# Fitting a Helical Minibinder to a Bacillaceae Nucleotidyltransferase Domain Protein

## The binding site

A surface that mixes hydrocarbon with charge poses a double problem: a binder must cover the nonpolar patches while leaving the charged groups either paired or exposed to water. The target, a nucleotidyltransferase domain-containing protein from Bacillaceae, presented such a site, largely helical, with aliphatic side chains lying among lysines, arginines and glutamates.

Target sequence: MLTKKERNMIIEFSKEHLHASILYLFGSYATGLENPNSDIDLAYASNRSLSDSERFFLAQDLANILNKDVDLIDLRKANDVLSIQVLKNGLILYQSNSTERAYMEVVMMKKYARLNEERASFLEDFKSEGSSND

Starting binder: QEEEEEEEEAKQDLLALLRVLLIELKRAPDSEIDIYEPFFEIYLRQYPEVVANIEDDPELREIVEEIKRVLQRRMRR

Backbone model:
């Protein structure tokens, strides 16, 4: 589990460098199944646009501060499956506005619901035409 | 005093989440309800102290009951 000091350092780093309006902890640290080699898995939402390389280097900076590996996910870029897993199994560490959080989370649920509809329709069509075409 | 403000803030956070969820549960297609339904309990579990005092909070009770009614009506067998 994260210590209170570690949690506060992560929150302050995310506000200062990511301009995060919302921040989740997910993965093994959120479920209590972490081991010494586990990454700290963080997902965030922000209006500040970062390139993949900028985000990578900020994750490395945070990892150096914590002396633990860090994986940093931009929720605006994440695929819909990962996004819904963060919502279902993650822990909120920080939110600047609960109404904005609420709307963002519903949008993520809607995207996942539509993905599931598309996959269900595809699988049904595939079954009715046979199992495969090589 | 700080504790009271934190409790009120937590209550307002939960109300915001539940209000938005309720809006979507009322207007979403039947095919989407199964995706939204788990988040009712997920949100309640995130605010256990607020939920523990639900009997003293008519506004929170009302929205929780309305979500239950909508889910009961919308869930498919």
């Amino acid at each position: 589990m994260l210590t209170k000091k570690e949690r506060n350092m992560i929150i302050e780093f995310s506000k200062e460098h990511l301009h995060a309006s919302i921040l989740y902890l997910f993965g093994s640290y959120a479920t209590g199944l972490e081991n010494p080699n586990s990454d700290i898995d963080l997902a965030y939402a922000s209006n500040r646009s970062l390139s993949d390389s900028e985000r990578f280097f900020l994750a490395q900076d945070l990892a150096n501060i914590l002396n633990k590996d860090v994986d940093l996910i931009d929720l605006r870029k994440a695929n819909d499956v990962l996004s819904i897993q963060v919502l279902k199994n993650g822990l909120i560490l920080y939110q600047s506005n609960s109404t904005e959080r609420a709307y963002m989370e519903v949008v993520m649920m809607k995207k996942y619901a539509r993905l599931n509809e598309e996959r269900a329709s595809f699988l049904e069509d595939f079954k009715s035409e046979g199992s495969s075409n090589d | 005093q700080e504790e009271e403000e934190e409790e009120e803030e937590a209550k307002q956070d939960l109300l915001a989440l539940l209000r938005v969820l309720l809006i979507e549960l009322k207007r979403a297609p039947d095919s989407e309800i199964d995706i939204y339904e788990p988040f009712f309990e997920i949100y309640l579990r995130q605010y256990p102290e607020v939920v523990a005092n639900i009997e003293d909070d008519p506004e929170l009770r009302e929205i929780v009951e309305e979500i239950k009614r909508v889910l009961q009506r919308r869930m498919r067998r």

All structures and outcomes described here were computed, and none was measured at the bench.

The 77-residue binder met the site mainly through two helices. Helix 1 ran from the target's Gln95 and Ser98 toward Lys110, while helix 2 stretched from Glu117 across Met109 to Lys88 and Arg101. Below, every residue numbered 84 or higher belongs to the target, and the rest to the binder. Each step was made on, and compared with, the parent sequence, meaning the best design up to that point.

## The contact faces of the two helices

Step 1, Ala16Ser + Ser31Asn + Phe39Ser, scored far below the parent sequence. The binder's Phe39 had rested against the target's Ile84, Leu87, Lys88 and Met109, whereas serine only grazed Met109. The binder moved, with Ser16 hydrogen bonding to Thr99 and Asn31 trading Glu117 for Arg119. Losing the ring was a plausible cause, though the three substitutions could not be separated.

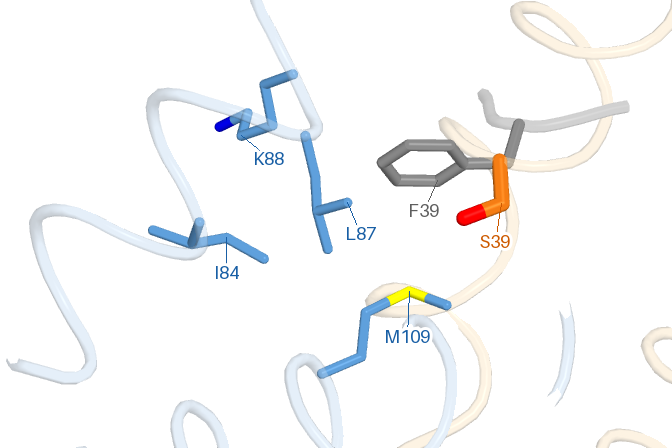
Phe39Ser beside Ile84, Leu87, Lys88 and Met109, with the old side chain in gray, the new one in orange and target residues in blue. Each close-up shows one of several predicted models, with close polar atoms joined by dashes; only those that persist from model to model count as bonds in the text.

In step 2, Leu17Ile made the binder far less likely to bind, by the model. Leucine had touched both Arg101 and Ala102 of the target; isoleucine kept only Ala102, and the binder's Val20 lost Val106. Since the two side chains are isomers, shape probably mattered more than hydrophobicity.

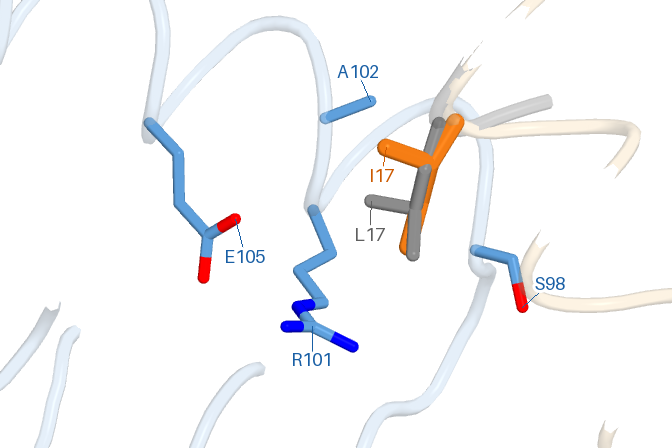
Leu17Ile with the target's Ser98, Arg101, Ala102 and Glu105.

Ala16Pro, in step 3, scored far below the parent sequence. Proline still met the target's Ser98, but Val20 again parted from Val106. Proline lacks the amide hydrogen that a helix needs, so it may have distorted helix 1.

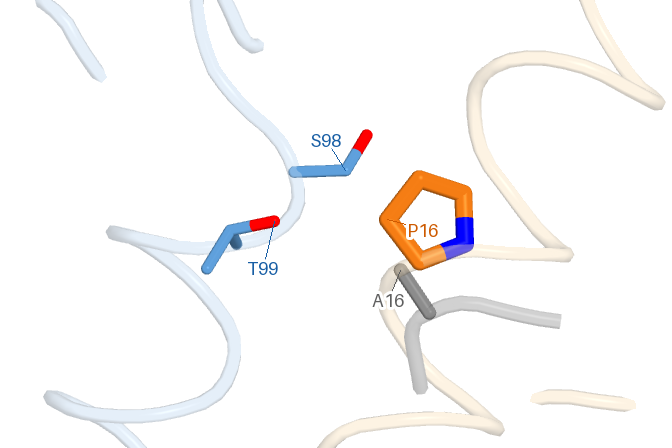
Ala16Pro next to the target's Ser98 and Thr99.

Step 4 combined Asp13Ala + Ala16Ser + Leu17Phe, and the score fell far below the parent's. Alanine could not make the hydrogen bonds from Asp13 to the target's Gln95 and Ser98. Ser16 stayed against Ser98, while Phe17 kept Ala102 but lost Arg101. The changes at 13 and 17 could each have contributed.

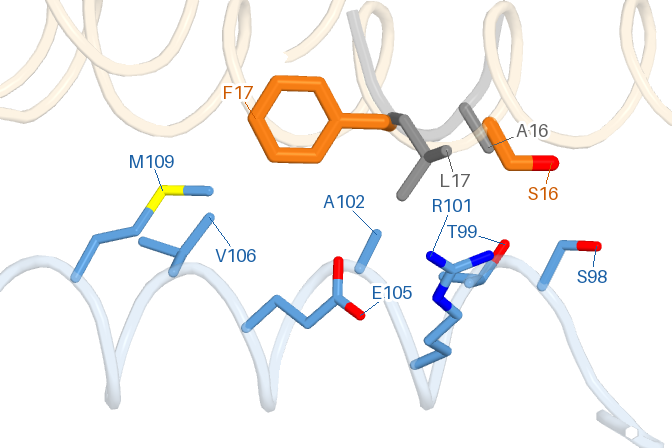
Leu17Phe and Ala16Ser along the target's Ser98, Thr99, Arg101, Ala102 and Val106.

## Around Arg101, Glu105 and Leu87

Step 5, Tyr47Phe, left the binder less likely to bind, by the model. This loop tyrosine had hydrogen bonded to the target's Arg101, and phenylalanine found no lasting partner. Only a hydroxyl distinguishes the two, which suggested that the hydrogen bond was useful.

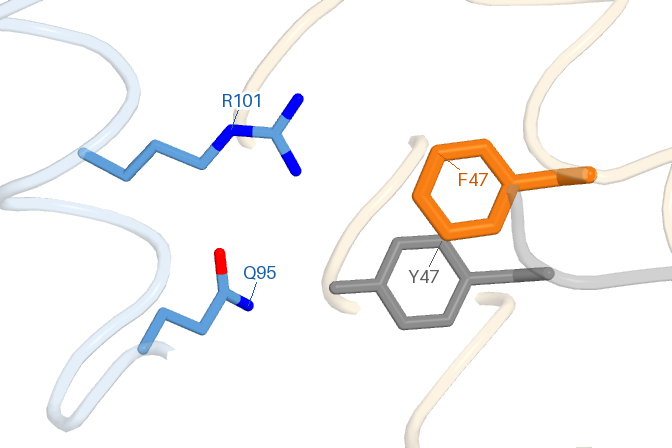
Tyr47Phe near the target's Gln95 and Arg101.

With Asp13Ser + Glu32Lys + Phe39Asp, step 6 scored far below the parent sequence. The model could not place this binder reliably, so its contacts could not be read. In chemical terms, a positive charge replaced the partner of the target's Arg114 and a carboxylate replaced a ring in nonpolar surroundings, either of which might have been costly.

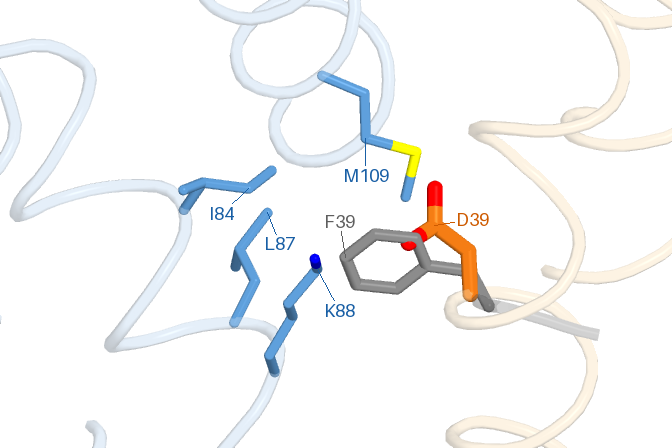
Phe39Asp laid onto the earlier design's pose, beside the target's Ile84, Leu87, Lys88 and Met109.

Tyr43Arg scored below the parent sequence in step 7. The tyrosine's hydrogen bond to the target's Glu105 became a salt bridge, but the arginine also approached the positive Arg101. The binder settled differently, gaining salt bridges from Asp13 to Arg101 and Asp34 to Arg119 while Val20 left Val106. The new ion pairs apparently did not repay the altered fit.

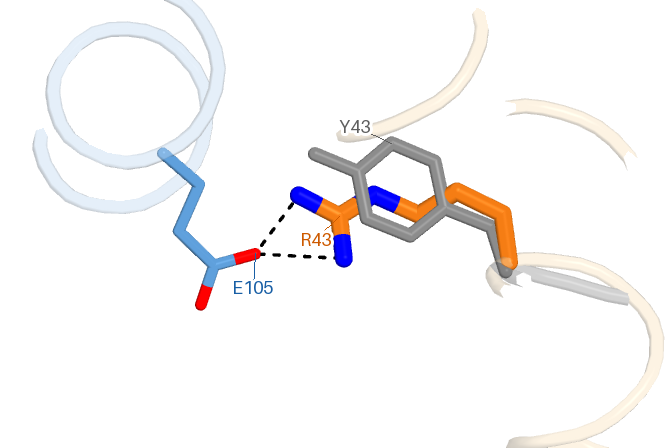
Tyr43Arg and the target's Glu105, with the old binder laid onto the new pose.

Step 8 introduced Leu17Val, which the model rated far less likely to bind. Valine touched the target's Ser98 and Ala102 but, like isoleucine and phenylalanine, missed Arg101. Leucine's particular length and branching seemed suited to lying against that arginine.

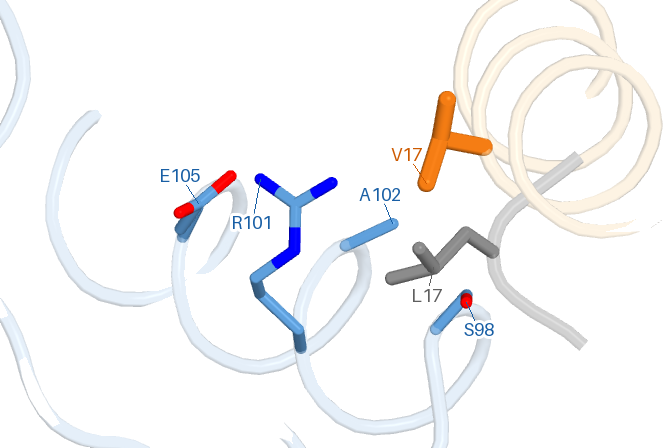
Leu17Val with the target's Ser98, Arg101, Ala102 and Glu105.

In step 9, Leu17Ala + Glu32Asn + Phe39Gln scored far below the parent sequence. Ala17 scarcely reached Arg101 and Ala102, Asn32 lost the salt bridge to Arg114, and Gln39 retained only Met109. Helix 2 moved onto the target's Phe122, Leu123 and Phe126, contacts that seemingly could not replace the original ones.

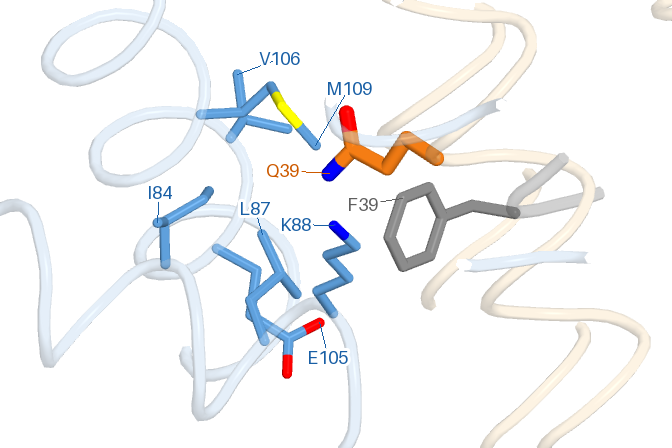
Phe39Gln among the target's Ile84, Leu87, Lys88, Glu105 and Met109.

Phe39Trp, the sole substitution of step 10, scored below the parent sequence. The larger ring lay against the target's Glu105 and Met109, abandoning Ile84, Leu87 and Lys88 as the binder repositioned. Aromatic character alone was thus insufficient, perhaps because an indole did not fit where the phenyl ring had.

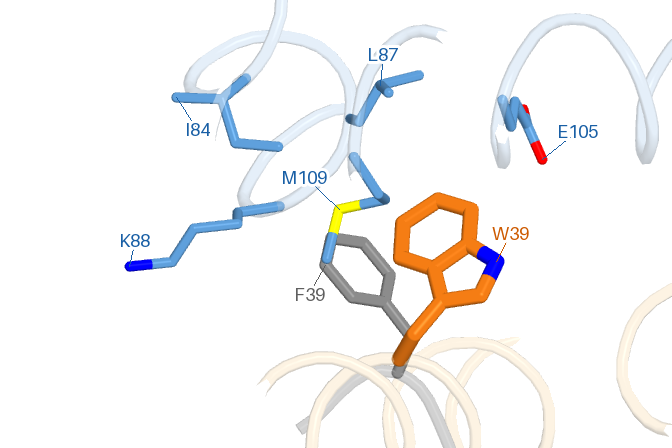
Phe39Trp beside the target's Ile84, Leu87, Lys88, Glu105 and Met109.

## Helix 2 along Met109

Step 11, Ile35Val, scored above the parent sequence. Valine met the same target residues as isoleucine, namely Met109, Tyr112 and Ala113, so the contacts did not explain the gain. One methylene fewer may have eased a close fit. This variant became the parent sequence.

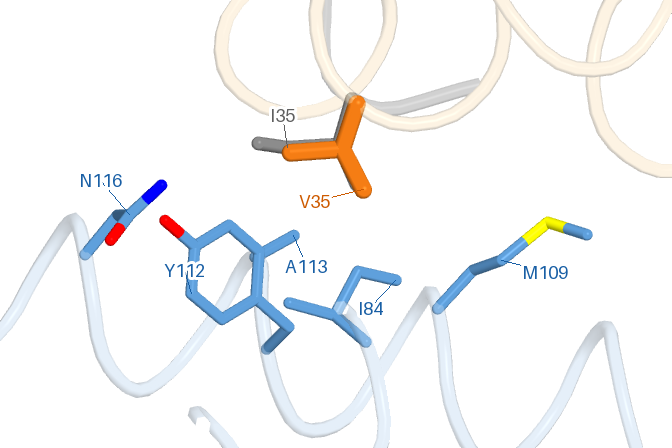
Ile35Val against the target's Met109, Tyr112 and Ala113.

Arg19Lys + Ile42Met + Arg77Gln, in step 12, was far less likely to bind, by the model. Positions 19 and 77 had no persistent target partner before or after. Ile42 had leaned on the target's Lys88, whereas methionine only brushed Leu87 and Arg101, and Val35 lost Met109. Position 42 was the natural suspect, although it was not tested alone.

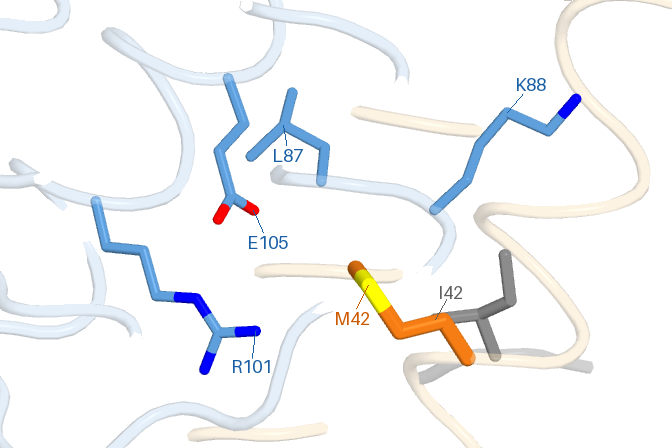
Ile42Met near the target's Leu87, Lys88, Arg101 and Glu105.

The score for step 13, Phe39Val, lay far below the parent's. Valine held the target's Met109 but lost Ile84, Leu87 and Lys88, and a new contact from Ile42 to Leu87 did not make up the difference. This isolated substitution suggested that a small nonpolar group could not span the patch.

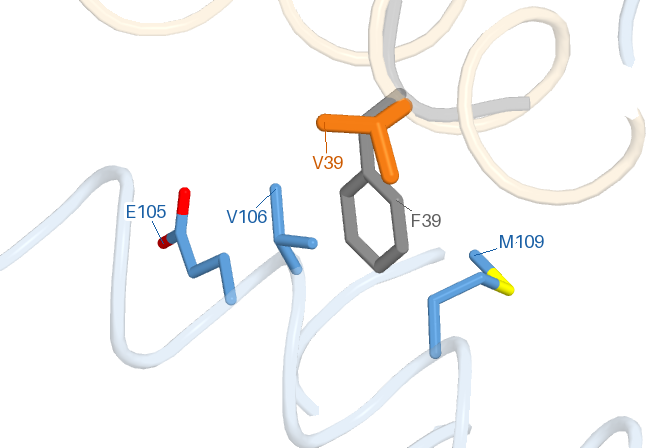
Phe39Val with the target's Glu105, Val106 and Met109, the old binder laid onto the new pose.

Step 14, Asp13Glu + Ser31Ala + Val35Leu, scored far below the parent sequence. Glu13 kept the hydrogen bond to the target's Gln95 but not to Ser98, Ala31 lost Glu117, and Leu35 no longer met Tyr112. Position 35 may have preferred the β-branching of valine and isoleucine, but the accompanying substitutions left that uncertain.

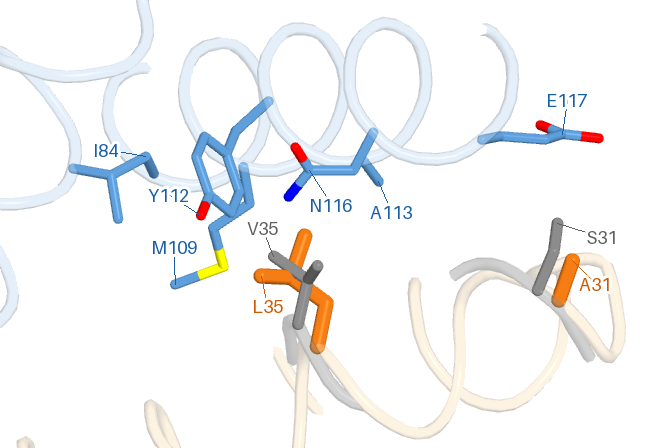
Val35Leu and Ser31Ala near the target's Met109, Tyr112, Ala113 and Glu117.

## The flanks of helix 2

In step 15, Arg19Lys + Tyr36Leu + Gln46Lys made the binder more likely to bind, by the model. Gln46 had hydrogen bonded to the target's Arg101; lysine instead reached the backbone of Leu87 and Gly90, where carbonyl oxygens would suit its ammonium group. Leu36 kept Met109 but gave up the tyrosine's hydrogen bond to Lys110, and Lys19 stayed clear of the target. Elsewhere, Glu32 came against Lys110 and away from the like-charged Glu117, while Asp13 released Ser98. No single substitution could be credited, and all three passed into the parent sequence.

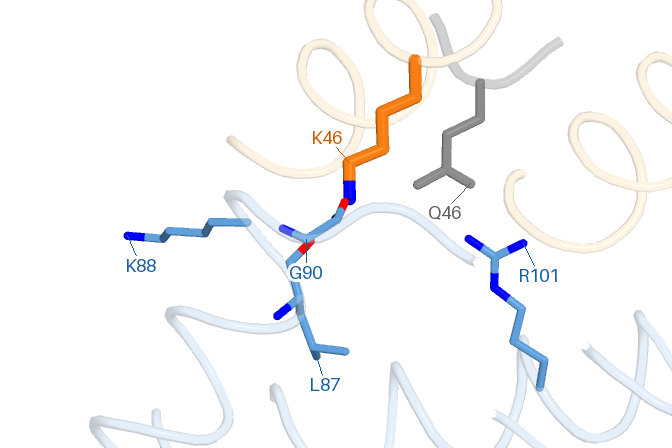
Gln46Lys with the target's Leu87, Lys88, Gly90 and Arg101.

Step 16 made Glu32Ser + Tyr43Arg + Lys46Arg and scored far below the parent sequence. Ser32 lost the target's Lys110 and hardly reached Ala113. Arg43 paired with Glu105, but sat near Arg101 and lacked the contact that Tyr43 now made with Met109. Arg46 bonded to the backbone of Lys88 and Gly90. Meanwhile Leu17, Leu36 and Phe39 each lost a partner, so polar bonds may have come at the expense of nonpolar fit.

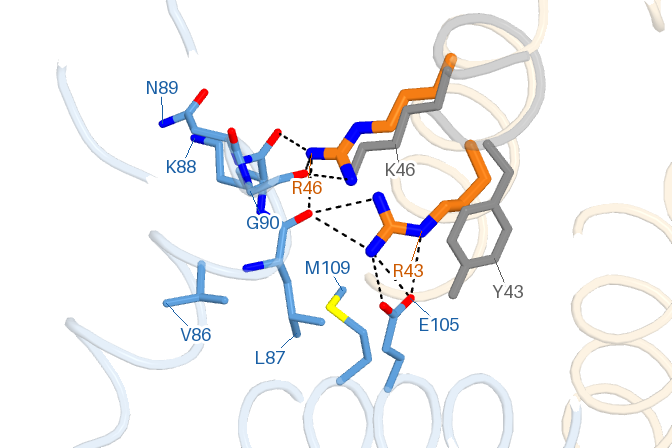
Lys46Arg and Tyr43Arg beside the target's Leu87, Lys88, Asn89, Gly90, Glu105 and Met109.

Phe39Leu + Arg45Ala + Arg77Gln scored below the parent sequence in step 17. Leucine kept the target's Leu87 and Met109 and added Glu105 and Val106, but missed Ile84 and Lys88, as had every replacement here that could be placed. Positions 45 and 77 stayed off the target, making position 39 the likeliest cause.

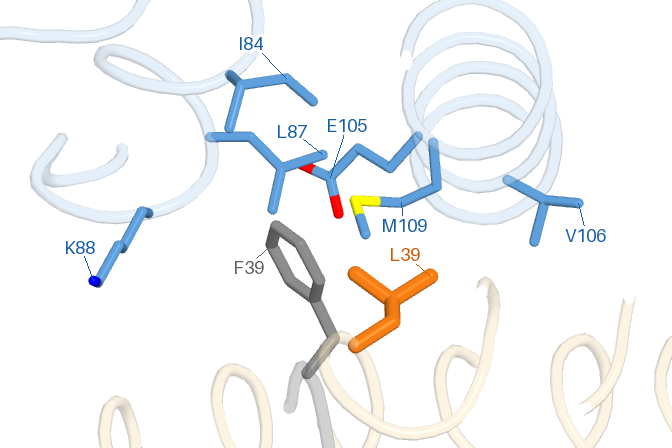
Phe39Leu among the target's Ile84, Leu87, Lys88, Glu105, Val106 and Met109.

Step 18 applied Tyr43Arg alone to the current parent sequence, and the model found it far less likely to bind. Arginine formed a salt bridge with the target's Glu105 and a hydrogen bond to the Leu87 backbone, but lost Met109, while Leu17 lost Arg101 and Val35 lost Tyr112. As before, pairing with the glutamate seemed a poor exchange for the fit that tyrosine allowed.

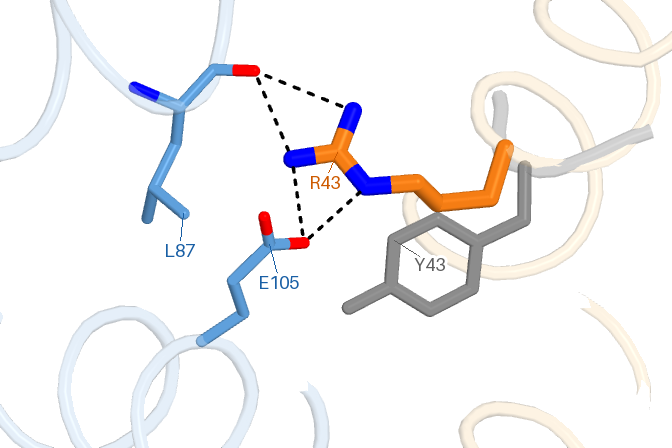
Tyr43Arg with the target's Leu87 and Glu105, the old binder laid onto the new pose.

Ser31Tyr, in step 19, scored about level with the parent sequence. By then Ser31 only skimmed the target's Ala113 and Glu117, and tyrosine lay more fully against both. Added contact at this edge brought no clear benefit, so serine was retained.

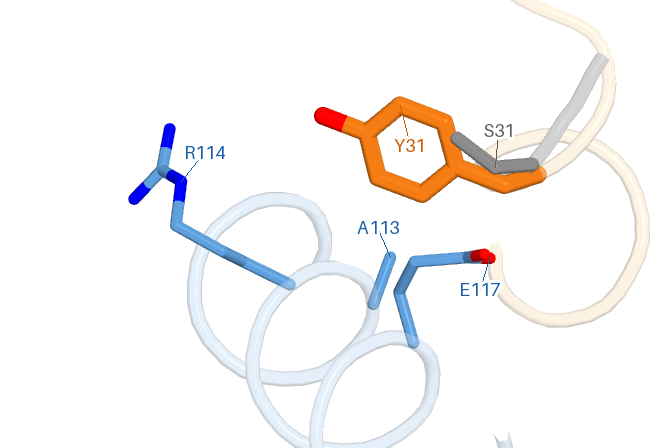
Ser31Tyr near the target's Ala113, Arg114 and Glu117.

## The interface as a whole

The best design was that of step 15, carrying Arg19Lys + Ile35Val + Tyr36Leu + Gln46Lys. It scored far above the starting binder, and its interface was predicted with confidence.

Final binder: QEEEEEEEEAKQDLLALLKVLLIELKRAPDSEIDVLEPFFEIYLRKYPEVVANIEDDPELREIVEEIKRVLQRRMRR

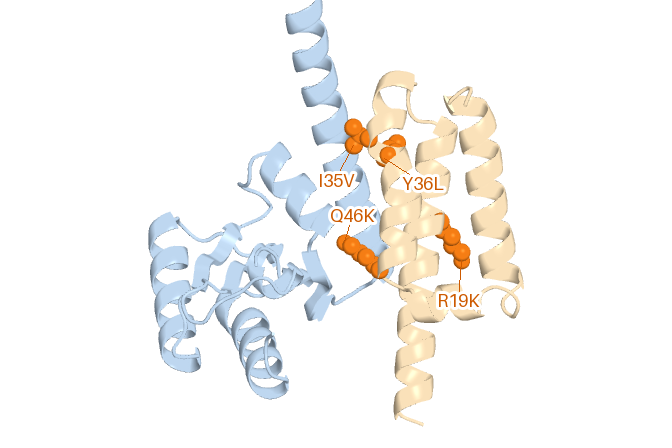
The whole final complex, with the target in pale blue, the binder in pale orange and side chains that differ from the start as orange spheres.

The predictions favored a closely fitted nonpolar center. On the binder, this meant phenylalanine at 39 spanning the target's Ile84, Leu87, Lys88 and Met109, leucine at 17 against Arg101 and Ala102, and a compact valine at 35 against Met109, Tyr112 and Ala113. Ala16, Val20, Leu36 and Ile42 completed that surface, although their individual contributions were less well established.

Around the center, the predictions favored tyrosines at 43 and 47, hydrogen bonded to the target's Glu105 and Arg101. Lys46 at the backbone of Leu87 and Gly90 was supported only as part of a combination. Asp13 with Gln95, and Glu24 and Glu32 beside Lys110, supplied further contacts, while position 31 accepted either serine or tyrosine.

The predictions disfavored proline at 16, reshaping Leu17, enlarging or shrinking Phe39, removing the Tyr47 hydroxyl, and placing arginine at 43. At this site, the model generally preferred a well-fitted side chain to an extra salt bridge or added bulk.